Nanobody swaps against TilS

The target is tRNA lysidine(34) synthetase TilS from the Terrabacteria group, possibly a single domain of it: MENNNNVCRLLRNDYIEPLYIRTRKHGDKICSKGMTGHQKVKDIFIDKKIPMKDRDLWPIVVDATDTIIWIPGIKKSKIDKSNKEKYDIILKYY

Starting nanobody, numbered sequentially along the chain: QVQLVESGGGLVQPGRSLRLSCAASGYDFSDFGGAWYRQAPGKQRELVASISRDGRTNYADSVKGRFTISRDNGKNTVYLQMNSLKPEDTAVYYCNVGSSLYWGQGTQVTVSS

This is the structural model for those sequences.
């Protein structure tokens, strides 16, 4: 339940408003939760075996600097909070 | 592996200008964008300016028209040009990348007569 990639919890001070939803851009990277450094979105889609036809349509949540916060259903960034941590907003993917 | 080096702070008189620089290694501003924050003693850190990966800029109302964020992707550096400085601009200024994940050490800006 706590490791659910369909839910993303954020502190307002950890991102720059507003948040946007977009599709992937060439060279996209995310600072993945639980890792040091970055992962390429291309590699994440390959590792998760996302069908090629879906990759350019997949939603990606970014902040105002175009920093990737969350790839719904797939990967959360390091700023994601657990349900036991303090957070200001919760985002859900259905 | 991400290192951010901020420079350009100092003590200046009101009305003067400073240019802050944030040079990055292990992080590419062309891939992510960047931001400048500031924190005055006893206050919460606040966003000053941001620049997105595709060059869109945003500014806090208190600095609009006076401050300009820019970047040089060839030098992997983000800048903050601060004109018409006021005493209320006094703060430690921080470069930030990666949605608050990586911060520089900060550079002090003091605006005082």
């Amino acid at each position: 339940m706590e490791n659910n990639n369909n839910v993303c919890r954020l502190l307002r001070n950890d991102y720059i408003e507003p948040l946007y939803i977009r599709t992937r851009k060439h060279g996209d990277k995310i600072c993945s939760k639980g890792m040091t450094g970055h992962q390429k979105v291309k590699d994440i889609f390959i590792d998760k075996k996302i069908p090629m036809k879906d990759r350019d349509l997949w939603p990606i949540v970014v902040d105002a600097t175009d920093t990737i916060i969350w790839i719904p259903g797939i990967k959360k960034s390091k700023i994601d909070k657990s349900n036991k941590e303090k957070y200001d907003i919760i985002l859900k993917y259905y | 592996q991400v290192q951010l080096v901020e420079s350009g702070g100092g003590l200046v008189q009101p009305g003067r200008s400073l240019r802050l620089s944030c040079a990055a290694s292990g992080y590419d501003f062309s891939d992510f964008g960047g931001a400048w924050y500031r924190q005055a003693p006893g206050k919460q850190r606040e966003l000053v300016a941001s620049i997105s990966r595709d060059g869109r800029t945003n500014y806090a109302d208190s600095v609009k028209g006076r401050f300009t964020i820019s970047r040089d992707n060839g030098k992997n550096t983000v800048y903050l040009q601060m004109n018409s400085l006021k005493p209320e601009d006094t703060a430690v200024y921080y470069c930030n990348v990666g949605s608050s994940l990586y911060w520089g050490q900060g550079t002090q800006v003091t605006v005082s007569s």

Nothing here was tested at the bench, so all structures and effects on binding are predictions.

The first mutant changes the binder's CDR3, S to K at position 99 and S to I at position 100, and scores below the starting sequence. S100 lay against target D14 and hydrogen-bonded to its backbone, while S99 only grazed the target. No reliable pose emerges for the mutant, so crowding by the larger side chains is only a guess.

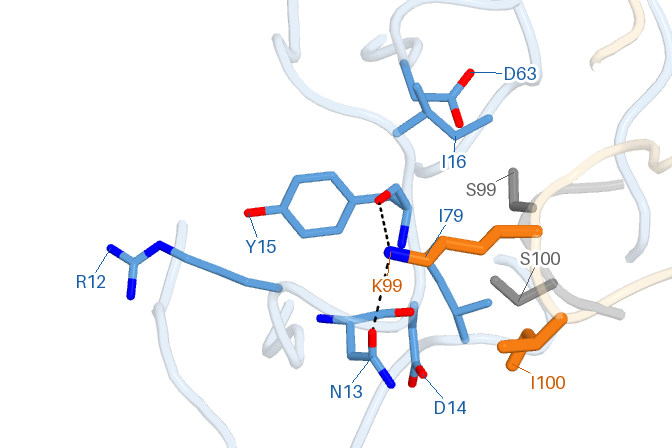
S to K at 99 and S to I at 100 near target D14, Y15 and D63, with old side chains gray, new ones orange and target residues blue. The close-ups each come from a single predicted structure, whose polar contacts are dashed; the description keeps to bonds found in a majority of the models.

With F to I at position 29 and L to V at position 101, the mutant scores above the start and becomes the parent sequence. Position 29 in CDR1 has no lasting contact either way. L101 rested on target K78 and I79, whereas the shorter V101 meets C31 and K78, perhaps a snugger hydrophobic fit. Binder F32 loses a backbone hydrogen bond to target T67.

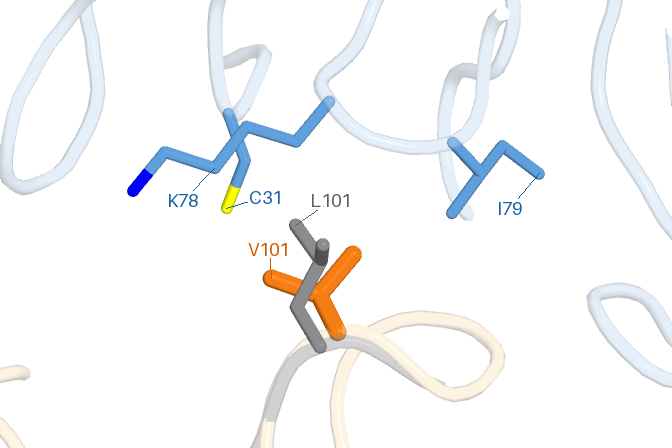
L to V at 101, with target C31, K78 and I79.

Y to P at position 27 and S to D at position 50 score about level with the parent sequence, which stays. The proline gives up a faint contact with target H38. In CDR2, D50 settles against target I16 and T65, which the serine only brushed, but the added contact brings no evident net gain.

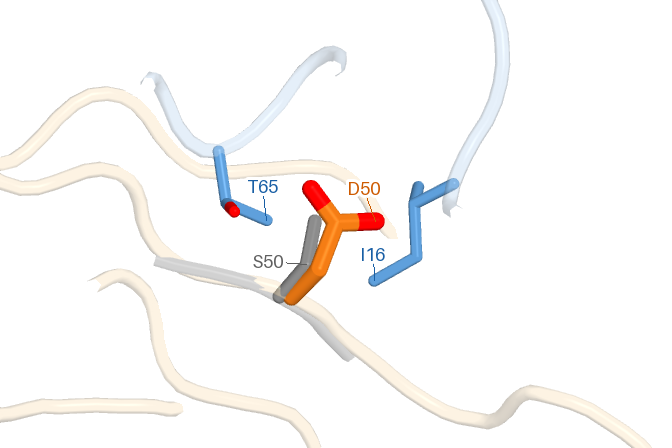
S to D at 50, with target I16 and T65.

G to S at position 34, paired with S to A at position 99, scores far above the parent sequence and replaces it. S34 makes no stable contact where glycine skimmed target T65. In the parent, S99 hydrogen-bonded to target D63; A99 instead sits against T67, and binder F32 picks up target I30. A methyl group may suit this spot better than a hydroxyl, though the two swaps cannot be separated.

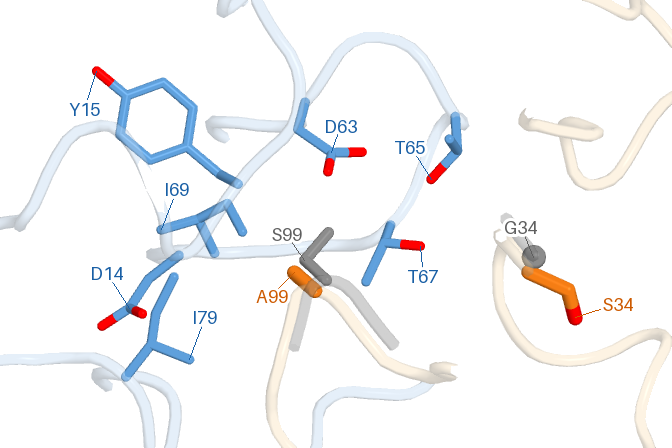
S to A at 99 and G to S at 34, with target D63, T65 and T67.

Next come S to Q at position 34 and S to H at position 52. The mutant scores above the parent sequence, and both swaps are kept. Q34 just reaches target T65, while the broader H52 extends serine's contact with T65 to D66. Binder A99 gains target I79 and binder Y102 bonds to the backbone of target G37, although contacts with target I30 and T67 go. The benefit may be spread across the loops.

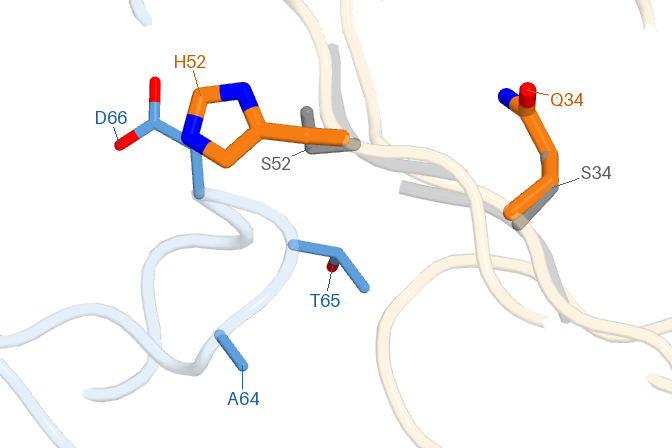
S to H at 52 and S to Q at 34, with target A64, T65 and D66.

F to L at position 32 with Y to L at position 102 scores far below the parent sequence. F32 lay across target K29, C31 and H38, and Y102 touched C31 while bonding to the G37 backbone. The mutant cannot be placed with confidence. Leucine may be a poor substitute for a flat ring at either site.

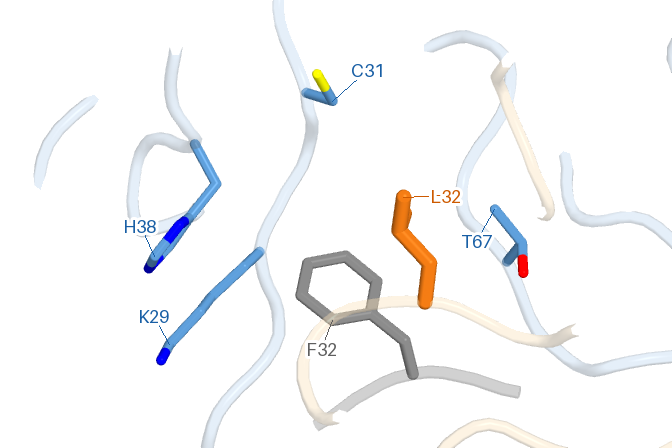
F to L at 32, with target K29, C31 and H38.

After H to T at position 52 and A to S at position 99, the mutant scores below the parent sequence. T52 still meets target T65 and D66, but binder R53 loses its backbone bond to T65 and its salt bridge to D66. S99 regains the bond to target D63 and keeps Y15, yet drops I79, again suggesting that nonpolar contact matters more here.

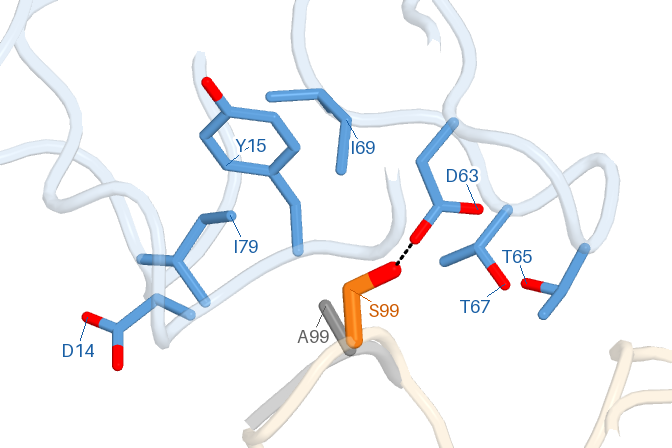
A to S at 99, with target Y15, D63 and I79.

The mutant with F to V at position 32 and V to P at position 101 scores far below the parent sequence. V32 touches target H38 and T67 but no longer K29 or C31, and P101 retains only target K78. Binder A99 and S100 also lose contacts, so the rigid proline may be reshaping CDR3.

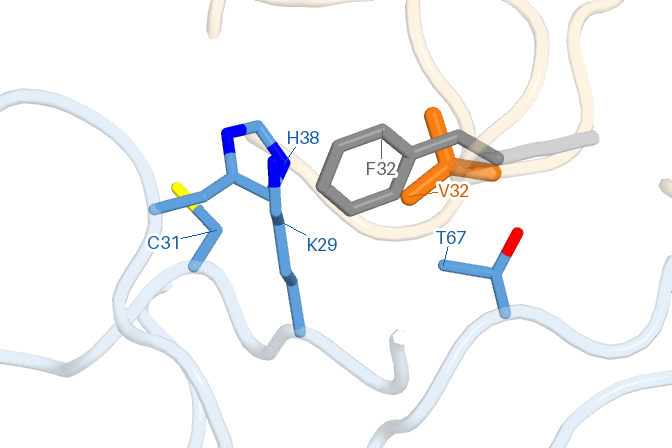
F to V at 32, with target K29, C31, H38 and T67.

D to E at position 31 and S to L at position 100 together score far below the parent sequence. E31 preserves the salt bridge with target K29. L100 leans on target Y15, giving up serine's hydrogen bonds to the backbone of N13 and D14, and binder A99 loses target Y15 and I79. Leucine appears to displace the loop.

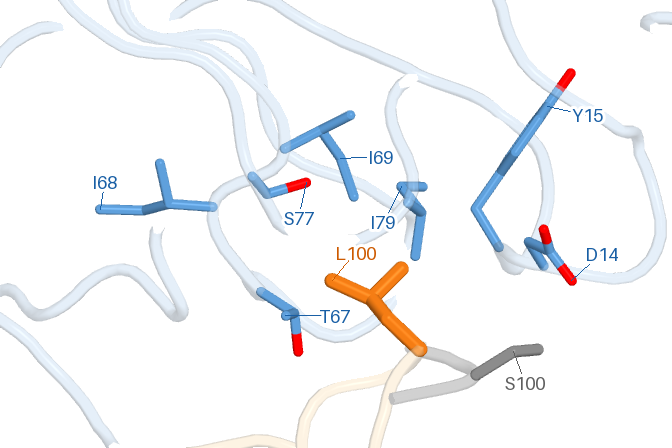
S to L at 100, with target D14, Y15 and I79.

Swapping G to S at position 33 and S to A at position 100 yields a mutant that scores far below the parent sequence. It has no dependable pose. Alanine lacks the hydroxyl that S100 offered to the target backbone, and a side chain at 33 might crowd target T65 and T67, which glycine lightly touched.

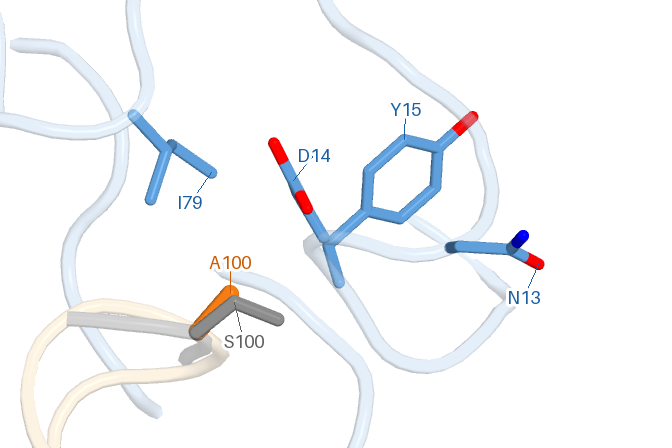
S to A at 100, with target N13, D14 and Y15.

I to L at position 51, alongside H to T at position 52, scores far below the parent sequence. The swapped residues keep their contacts, faint with target T65 at 51 and firmer with T65 and D66 at 52. As in the earlier T52 mutant, however, binder R53 lets go of both these target residues. Histidine may help position that arginine.

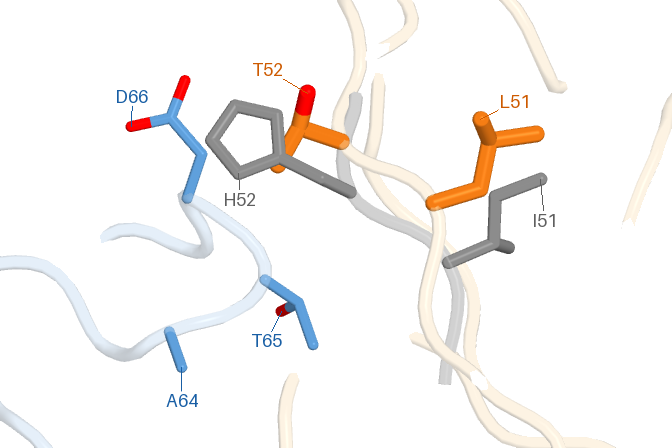
H to T at 52 and I to L at 51, with target A64, T65 and D66.

With D to L at position 31 and G to E at position 33, the mutant scores far below the parent sequence, and its placement is uncertain. Leucine cannot form aspartate's salt bridge with target K29. Glutamate brings bulk and charge to where glycine lay near target T65 and T67, a plausible source of strain.

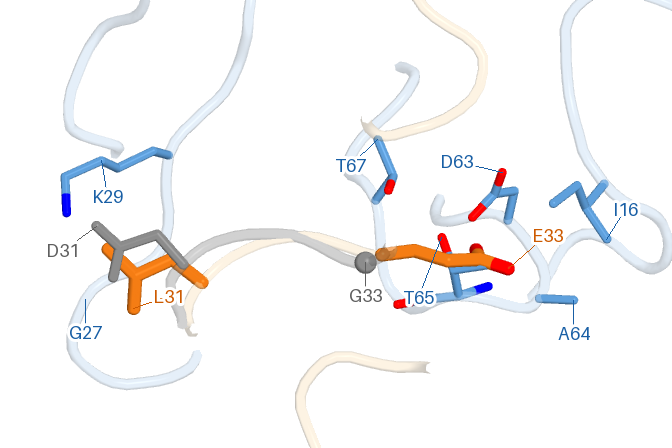
D to L at 31 and G to E at 33, laid onto the parent's pose, with target K29, T65 and T67.

R to W at position 53 plus Y to F at position 102 scores far below the parent sequence. Although close to the target's like-charged R22, R53 formed salt bridges with target D28 and D66, which tryptophan cannot do. F102 lacks the hydroxyl for bonding to target G37. Without a trustworthy pose, either change could be responsible.

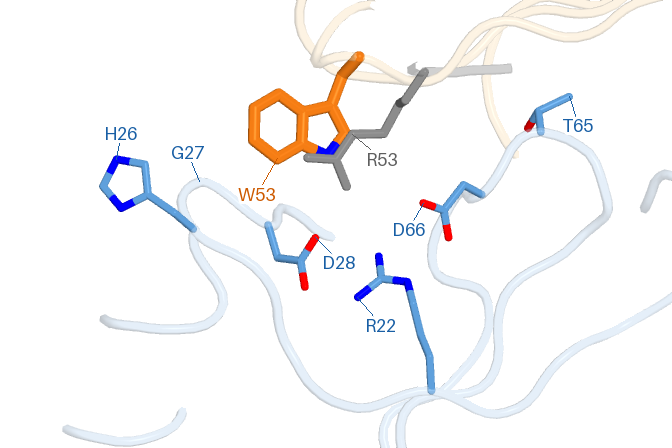
R to W at 53, with target R22, D28 and D66.

Another mutant carries D to I at position 31 and Y to V at position 102, and scores far below the parent sequence. Again no convincing pose forms. The swaps remove the charge facing target K29 and the ring lying against target C31, and their effects cannot be told apart.

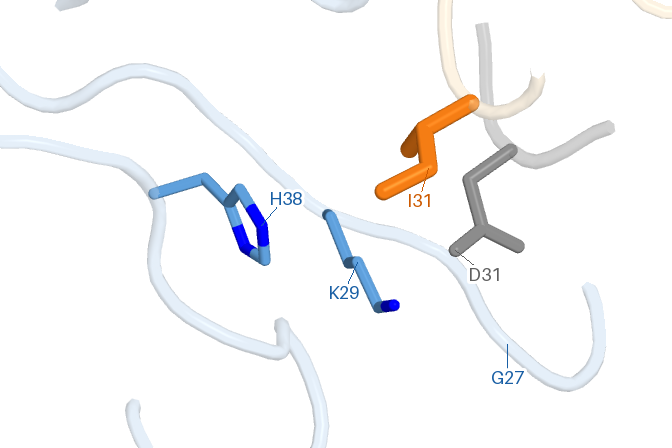
D to I at 31, with target G27, K29 and H38.

Combining D to E at position 31 with F to V at position 32 scores far below the parent sequence. The salt bridge to target K29 survives, but V32 only skims target H38 and T67. Both V32 mutants leave target K29 and C31 without the ring's cover, suggesting that valine is too small.

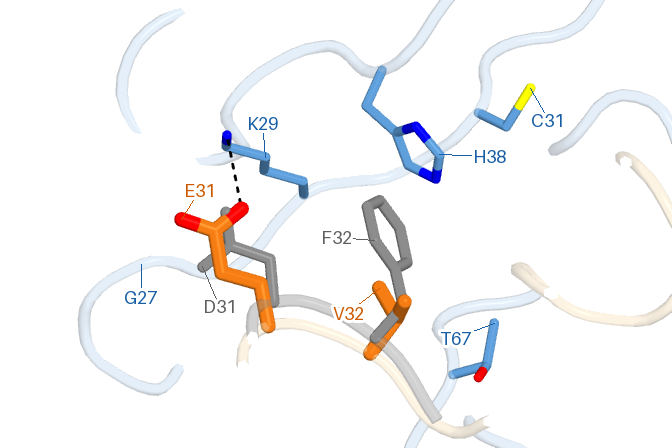
F to V at 32 and D to E at 31, with target K29, C31 and H38.

D to E at position 31 with Y to F at position 102 scores far below the parent sequence. E31 keeps the charge pair with target K29 but no longer lies against it. F102 holds target C31 without the bond to G37, while binder F32 loses C31 and binder A99 loses target I79. Two conservative swaps seem enough to loosen the fit.

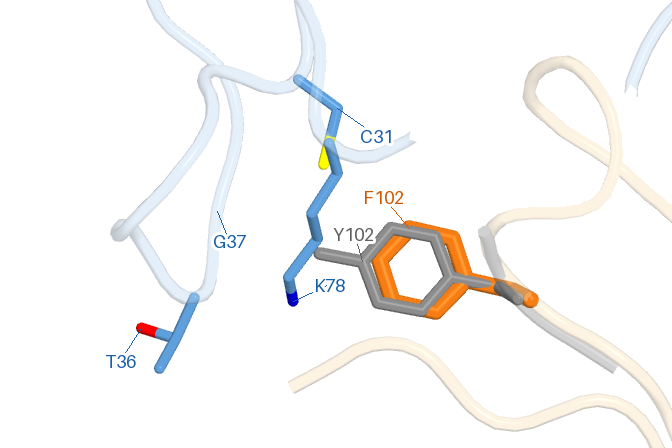
Y to F at 102, with target C31 and G37.

For Y to N at position 27 and D to W at position 31, the mutant scores roughly even with the parent sequence, which is retained. N27 makes fuller contact with target H38, and W31 trades the salt bridge for contact with target G27 and K29. Binder Y102 also loses its bond to target G37. Neither polar link therefore looks indispensable, perhaps because the new contacts compensate.

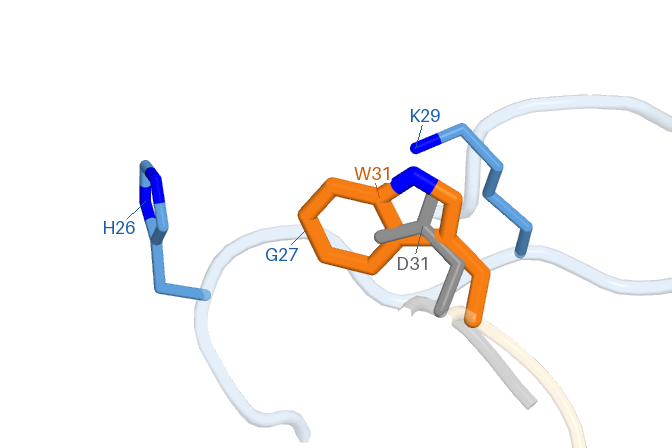
D to W at 31, with target H26, G27 and K29.

The best design is the fifth mutant, carrying I29, Q34, H52, A99 and V101. It scores far above the start and has a confidently predicted interface: QVQLVESGGGLVQPGRSLRLSCAASGYDISDFGQAWYRQAPGKQRELVASIHRDGRTNYADSVKGRFTISRDNGKNTVYLQMNSLKPEDTAVYYCNVGASVYWGQGTQVTVSS

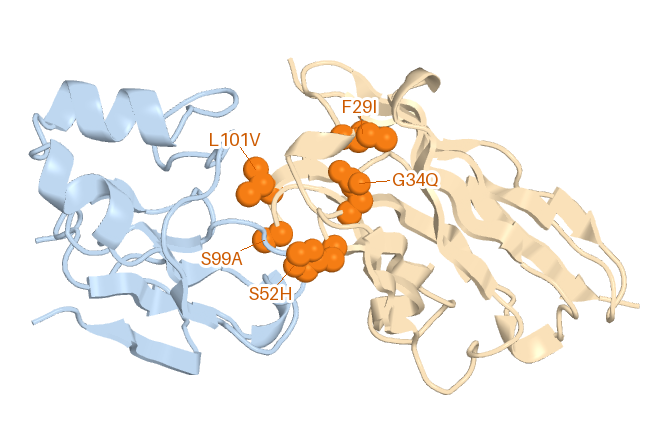
The final complex, with the target pale blue, the binder pale orange and side chains that differ from the start as orange spheres.

Every swap was tried in a pair, so preferences at single positions remain inferences. In CDR1, the predictions favor an aromatic F32 over target K29, C31 and H38, with glycine at 33. Facing target K29, D31 serves, and tryptophan is tolerated alongside N27. In CDR2, they favor H52 against target T65 and D66, and a positive R53 between target D28 and D66. Framework L47 rests on target I16 but was never varied.

In CDR3, the predictions favor a small nonpolar A99 against target Y15 and I79, a small polar S100 bonding to the backbone of target N13 and D14, a compact V101 against target C31 and K78, and Y102 by target C31 and G37. They weigh against smaller aliphatic residues at 32, side chains at 33, threonine at 52, nonpolar residues at 100 and any tested replacement of Y102. Glutamate at 31 also appears only in mutants that score far below the parent sequence, so preserving a salt bridge does not by itself preserve predicted binding.